# Nanobody mutations at the interface with a DUF1330 domain-containing protein

The target is a DUF1330 domain-containing protein from Alphaproteobacteria.

Target sequence: MAKGYMVVHLNVTDPEQFERYREKVPATIAKYGGRYLVRGGAMETMEGDELPPRTVMLEFDSVEQAKAWYTSPEYQEIIGLRLGASTGQAQIVEGID

Starting nanobody (VHH), numbered sequentially: EVQLVESGGGLVQPGGSLRLSCAASGFTVSKARTAWFRQAPGKEREFVAESRPNLPPLYGASVVGRFTMSRDDSKNTVYLQMNSLRAEDTAVYYCAADLKIGGRYPHRYWGQGTLVTVSS

Backbone model:
Amino acid sequence: MAKGYMVVHLNVTDPEQFERYREKVPATIAKYGGRYLVRGGAMETMEGDELPPRTVMLEFDSVEQAKAWYTSPEYQEIIGLRLGASTGQAQIVEGID
Amino acid sequence: EVQLVESGGGLVQPGGSLRLSCAASGFTVSKARTAWFRQAPGKEREFVAESRPNLPPLYGASVVGRFTMSRDDSKNTVYLQMNSLRAEDTAVYYCAADLKIGGRYPHRYWGQGTLVTVSS
């Protein structure tokens, strides 16, 4: 069964608020069986326009499970902390199987 | 050059409705991610709504089902229709847009805000 990946590129604009998000989000991810693969690791632009400087990658058992986490009451209660403290993009991507 | 000007705030009774407008200049709203945020006194800025390409807007949990985000491309204006207002909706409401102007990636630009007070 193909894994599901949440891939996020962010520019943090309010570090204090973002830290409050960072403290709360791991529990929501764990509840839905997700795990961090990348959590703000060092980043180098190899081609094209620079992406926002913070990358997060999460792995879930499936795309459906990644979507279940994203739309969950637990995550939706805190998503506003991230959206208010950062700009950027987020995608759910199907892995290979 | 980039401006976002909110209007339509005011005093309204609980259960009432208001429509906020955000007039944009210096960019085209249909080509940008636009959003609404609000900040009550002494609280963090809270996400309200965000436009998405080819999908309905994303709404904050506290407002979903009551607020509707829309836009009028001919007027380059974004709207927030607020129905079934409650006291906890009292806040300064901000329009925002994510724009890549002179930079490496999109940055968020904010309007000045418009005050909404929900009180009997």

All structures, and all judgments of whether a mutation strengthens, weakens or preserves binding, are computed rather than measured.

## CDR3 and CDR1

Trial 1 makes D98->Y in the binder's CDR3, where the aspartate rests against target T87. The prediction is that binding is down, and the starting design remains the current lead. The variant has no reliable docked position, possibly because the aromatic ring is too bulky for this site.

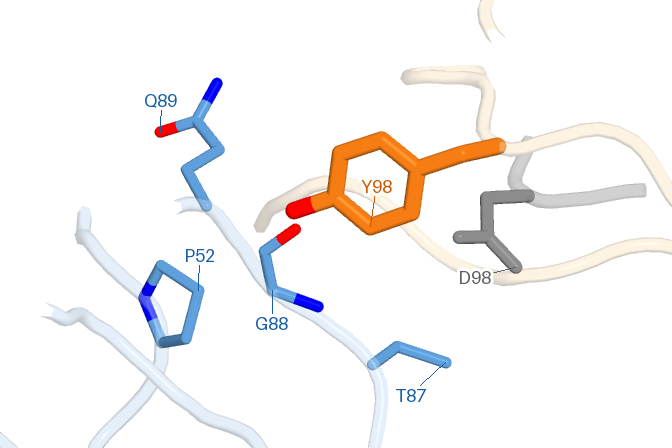
D98->Y near target P52, T87, G88 and Q89, with the old side chain gray, the new one orange and target residues blue. The close-ups each come from a single predicted structure, whose polar contacts are dashed; only those that persist from model to model count as bonds in the text.

Trial 2 makes R33->D in CDR1, replacing an arginine that hydrogen-bonds to the backbone of target G88. By the model's reckoning, the variant is a weaker binder than the current lead, and it is dropped. Its placement is uncertain. A negative charge may be poorly suited to the backbone oxygens nearby.

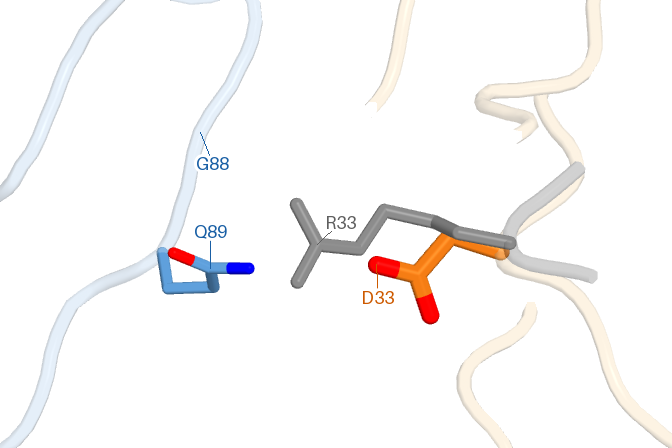
R33->D near target G88 and Q89.

Trial 3, R33->L/Y105->F, changes the same arginine and a CDR3 tyrosine that lies against target N11, L51, P52 and P53. According to the structural model, binding is essentially unaffected, and the current lead stays. L33 has no lasting contact, while F105 keeps those with target N11, P52 and P53. Neither the arginine's hydrogen bond nor the tyrosine's hydroxyl appears essential.

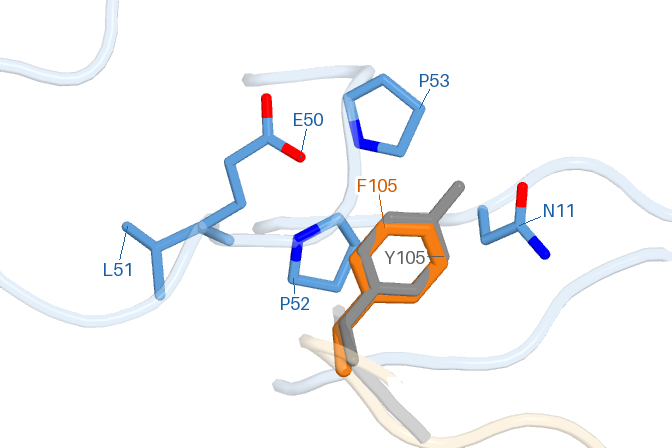
Y105->F beside target N11, L51, P52 and P53.

Trial 4 makes R104->Y/Y105->R. Binder R104 packs against target E50 and forms a salt bridge with it, next to Y105 on the proline patch. Predicted binding is sharply down, and the pair is rejected. The model cannot place the variant with confidence. Losing the ring beside the target prolines is a plausible cause, but the two mutations are not separated.

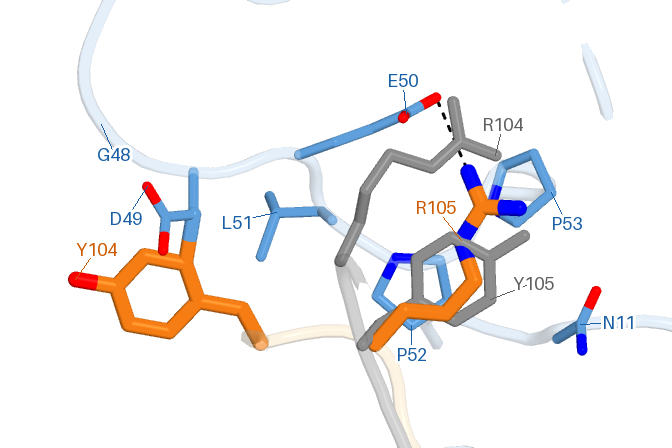
R104->Y/Y105->R near target N11, E50, P52 and P53.

## The CDR2 edge and CDR3 positions 105 and 108

Trial 5 makes L58->E/Y59->A in the CDR2 region. Binder L58 grazes target Y70, I79 and L83, and Y59 lightly brushes target Q76. The model rates this variant a weaker binder than the current lead, so it is set aside. No dependable pose emerges. Glutamate may fit badly beside this largely hydrophobic surface, and removing the tyrosine may also contribute.

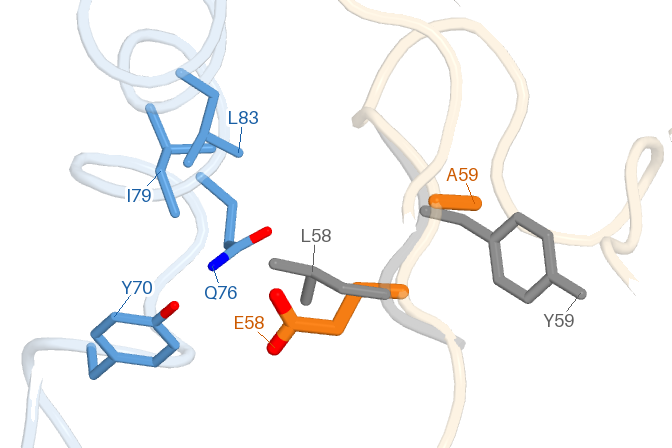
L58->E/Y59->A near target Y70, Q76, I79 and L83.

Trial 6 makes Y105->K alone, replacing the ring that covers target N11 and L51 through P53. In the structural model, it decreases binding and is not kept. The docking becomes uncertain. Since phenylalanine was tolerated, the likely loss is the flat aromatic face, which packs well on prolines and which a flexible, charged lysine cannot supply.

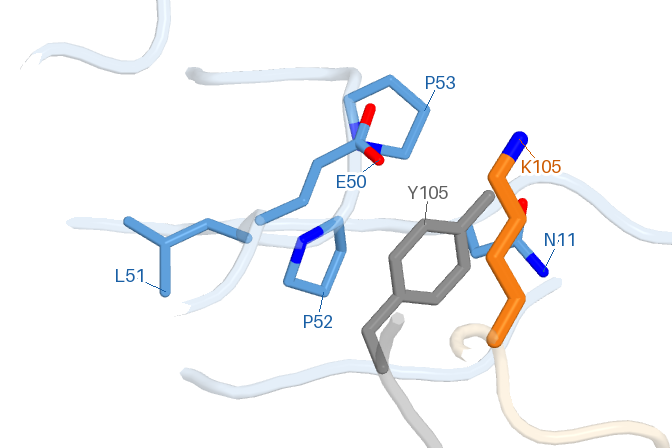
Y105->K beside target N11, L51, P52 and P53.

Trial 7, R33->S/R108->H, replaces two binder arginines that hydrogen-bond to the target backbone, at G88 and L83 respectively. The computed binding is far down, and the current lead is unchanged. No clear binding arrangement is found. Position 33 already accepted leucine, so suspicion falls on the histidine, which may be too short to reach target L83.

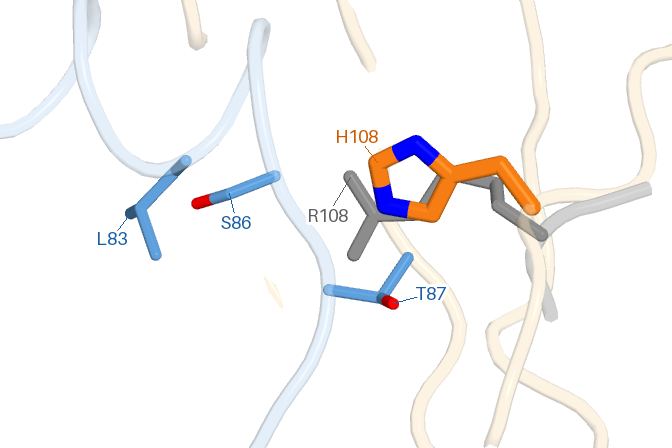
R108->H near target L83, S86 and T87.

Trial 8, Y105->L/R108->M, removes the ring on the target prolines and the hydrogen bond to target L83. By the model's estimate, the variant is a much weaker binder than the current lead, and it is discarded. Its pose is unresolved. Leucine lacks a flat face and methionine has no side-chain hydrogen-bond donor, so either could be responsible.

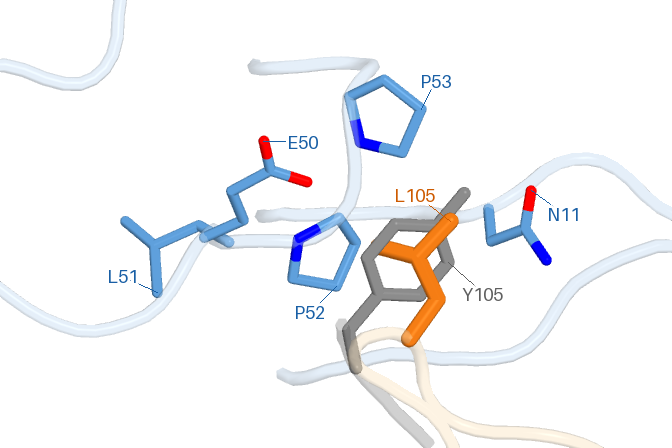
Y105->L beside target N11, L51, P52 and P53.

## CDR3 along target N11, E50 and T87

Trial 9 makes P106->A/H107->Q. The backbone of binder P106 hydrogen-bonds to target T87, and H107 only skims target N11 and T87. According to the model, the pair increases binding, and this variant becomes the current lead. A106 keeps the backbone bond, and Q107 touches the same residues just as lightly. These contacts do not explain the gain, although replacing proline frees a backbone NH and may let the loop settle better.

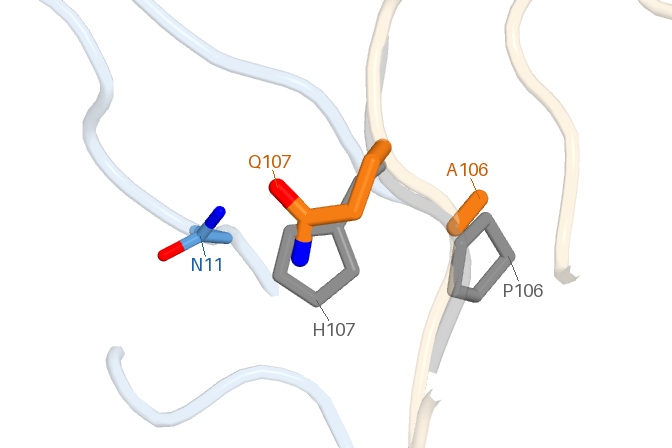
P106->A/H107->Q near target N11.

Trial 10 revisits both positions with A106->T/Q107->Y, altering the residue bonded to target T87 and its lightly touching neighbor. The prediction has binding steeply down, so A106 and Q107 stay. The variant cannot be docked reliably. Both replacements are larger and may crowd a stretch where the two backbones must approach closely.

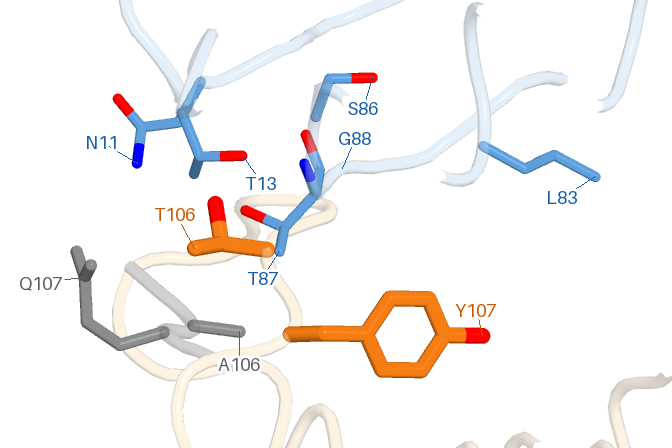
A106->T/Q107->Y overlaid on the earlier design's pose, near target N11, T13, S86 and T87.

Trial 11 makes K100->N/Y105->V/A106->Y/R108->Q. In the current lead, K100 forms a salt bridge with target D49, and Y105 covers target N11, P52 and P53. A106 bonds to target T87, while R108 bonds to target L83 and leans on T87. The model ranks the variant a far weaker binder, and none of these mutations is retained. No trustworthy pose remains, and with so many contacts disturbed the cause cannot be assigned.

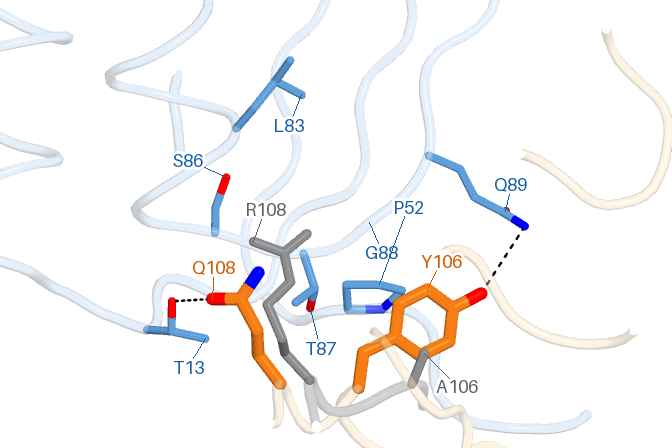
A106->Y/R108->Q near target P52, L83, S86 and T87.

Trial 12 makes R104->P, replacing the arginine that packs on and pairs with target E50. According to the structural model, it increases binding, and the variant becomes the current lead. P104 still rests on target E50 without the salt bridge, and framework residue E44 gains a hydrogen bond to target Q17. Proline may hold CDR3 in a favorable shape, which could be worth more than the ion pair.

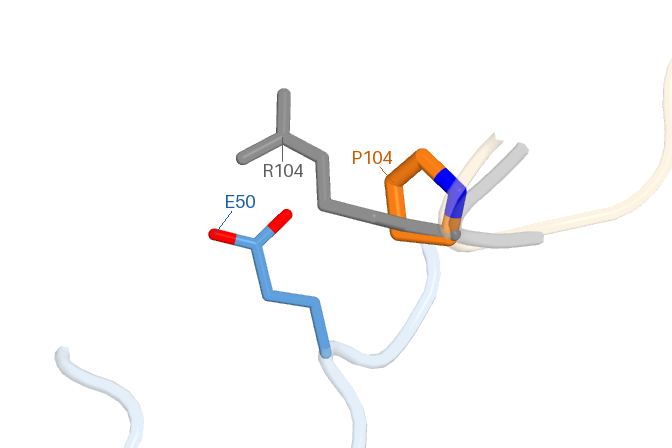
R104->P beside target E50.

Trial 13 makes R33->H/Y105->V/A106->H/R108->Y. The original residues contact the target at G88, the N11 and proline patch, T87, and L83 with T87, respectively. Modelled binding is far down, and the set is rejected. The variant's position on the target is doubtful. Like trial 11, it removes the ring at 105, enlarges 106 and loses the long cation at 108, any of which could matter.

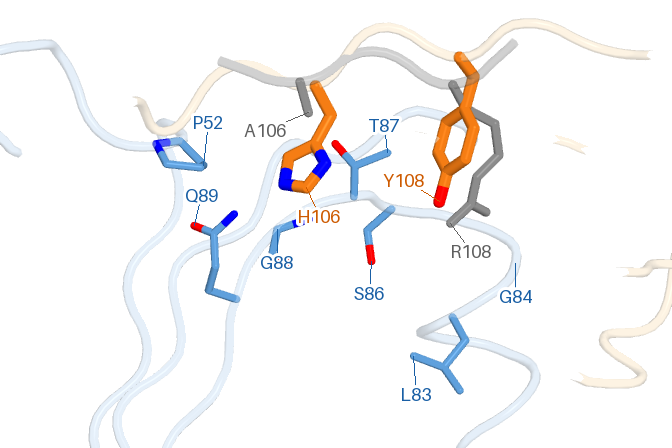
A106->H/R108->Y overlaid on the earlier design's pose, near target P52, L83, S86 and T87.

Trial 14 makes R33->N/N54->G/L99->V/R108->K. Binder R33 bonds to target G88, and R108 bonds to target L83 and rests on T87. Neither N54 in CDR2 nor L99 in CDR3 touches the target consistently. By the model's reckoning, the variant is a stronger binder, and it becomes the current lead with all four mutations.

N33, G54 and V99 make no persistent contact. K108 packs against target T13, G84, S86 and T87 and hydrogen-bonds to the backbone of L83 and S86. Binder A106 adds a backbone bond to target N11. Framework R45 gains a salt bridge with target D14 and a hydrogen bond to Q17, while binder E44 loses its bond to Q17. Lysine's compact charged tip plausibly suits the exposed carbonyls at the end of the target helix, but its contribution is not isolated.

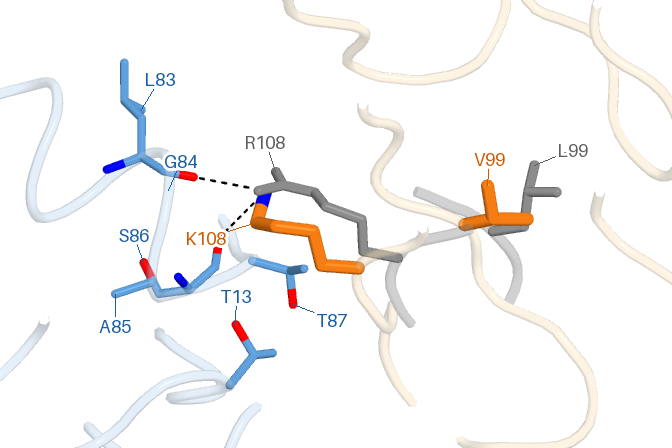
L99->V/R108->K near target T13, L83, G84, S86 and T87.

## CDR2 position 58 and the CDR3 loop

Trial 15 makes L58->P, where the binder's leucine lightly touches target Y70, Q76, I79 and L83. The prediction is that binding is down, so leucine stays. P58 has no stable contact, and the binder's own E50 stops packing on target L83. The leucine may help seat CDR2 against the target helix despite its light touch.

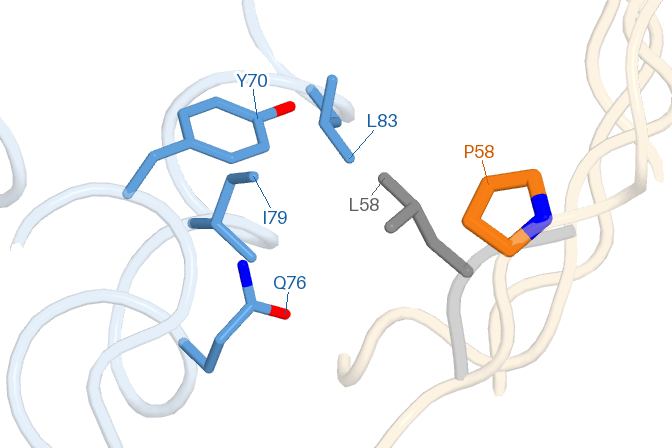
L58->P near target Y70, Q76, I79 and L83.

Trial 16, L58->A/P104->H, changes that leucine and the proline resting on target E50. The model judges the variant a weaker binder than the current lead, and it is not adopted. A58 no longer holds contact with the target, while H104 still packs on target E50. Shorter reach at 58, a looser loop at 104, or both could account for the decline.

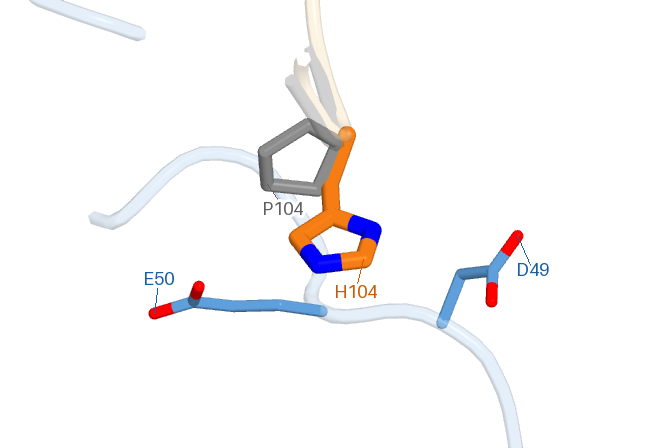
P104->H near target D49 and E50.

Trial 17 makes D98->P at the CDR3 residue lying against target T87. According to the structural model, it greatly decreases binding and is dropped. P98 still touches target T87, but binder A106 no longer packs there, and binder E50 loses its packing on target L83. As tyrosine was also unfavorable, the aspartate may help shape the base of the loop.

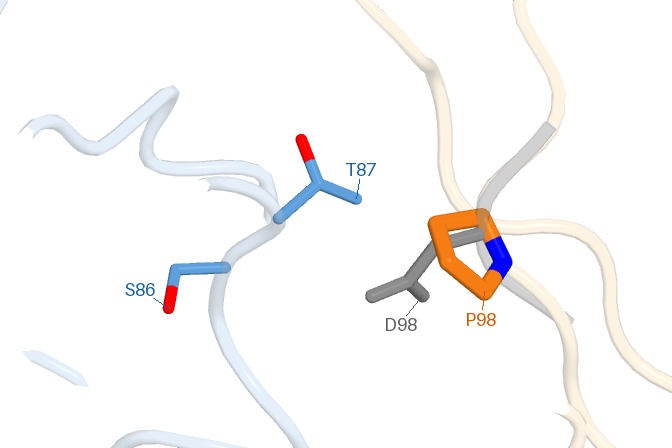
D98->P near target S86 and T87.

Trial 18, L58->V/Y105->E, alters the leucine grazing the target helix and the tyrosine covering target N11, L51, P52 and P53. Predicted binding is far down, and the current lead stands. V58 loses steady contact, E105 retains only target N11 and P53, and binder R45 loses its links to target D14 and Q17. Glutamate probably covers the prolines poorly and may be repelled by target E50, though the valine could share responsibility.

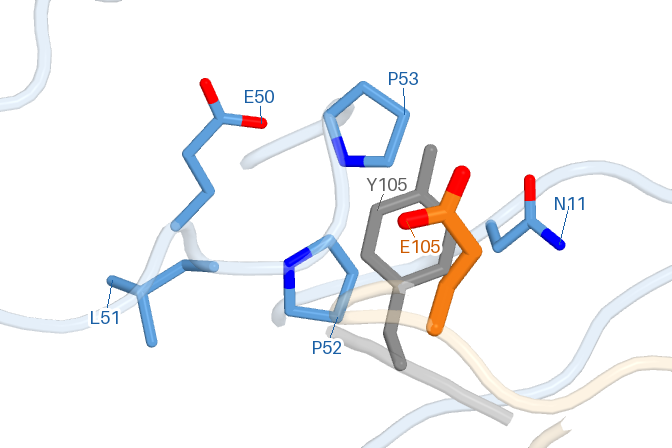
Y105->E beside target N11, E50, L51, P52 and P53.

## The final complex

The best design is the trial 14 variant, which carries R33->N/N54->G/L99->V/R104->P/P106->A/H107->Q/R108->K. It is predicted to bind far better than the starting design, with a confidently modelled interface.

Final sequence: EVQLVESGGGLVQPGGSLRLSCAASGFTVSKANTAWFRQAPGKEREFVAESRPGLPPLYGASVVGRFTMSRDDSKNTVYLQMNSLRAEDTAVYYCAADVKIGGPYAQKYWGQGTLVTVSS

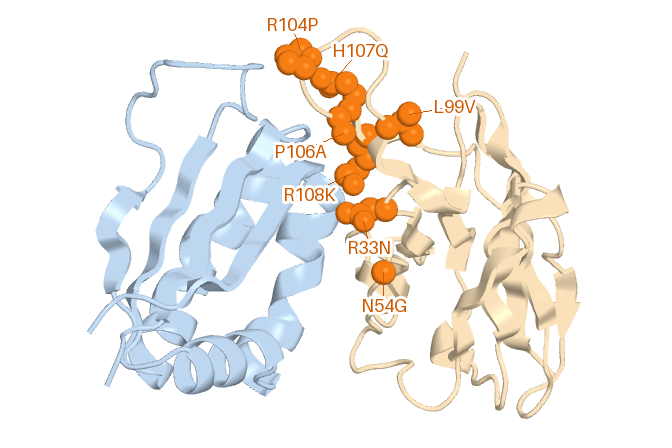
The final complex, with the target pale blue, the binder pale orange and side chains that differ from the start as orange spheres.

## What the target wants from a binder

The predictions favor an interface carried by CDR3 and the framework. Position 105 calls for an aromatic ring against target P52 and P53, and position 108 for a long, positive hydrogen-bond donor at the backbone of target L83, with lysine in the best design. Between them, a small A106 bonds through its backbone to target N11 and T87, and Q107 hydrogen-bonds to N11. Proline is preferred at 104, aspartate at 98 and leucine at 58. The arginines at 33 and 104 appear dispensable.

In the framework, hydrophobic F37 and F47 cover the target helix around G80, L83 and G84, while E44 and R45 pair with target R20 and D14. These positions were never mutated, so their importance is inferred from contacts alone.

The predictions argue against lysine at 105, tyrosine or proline at 98, aspartate at 33 and proline at 58. On evidence from combined mutations only, they also disfavor other nonaromatic residues at 105, larger side chains at 106, uncharged residues at 108 and shorter or acidic ones at 58.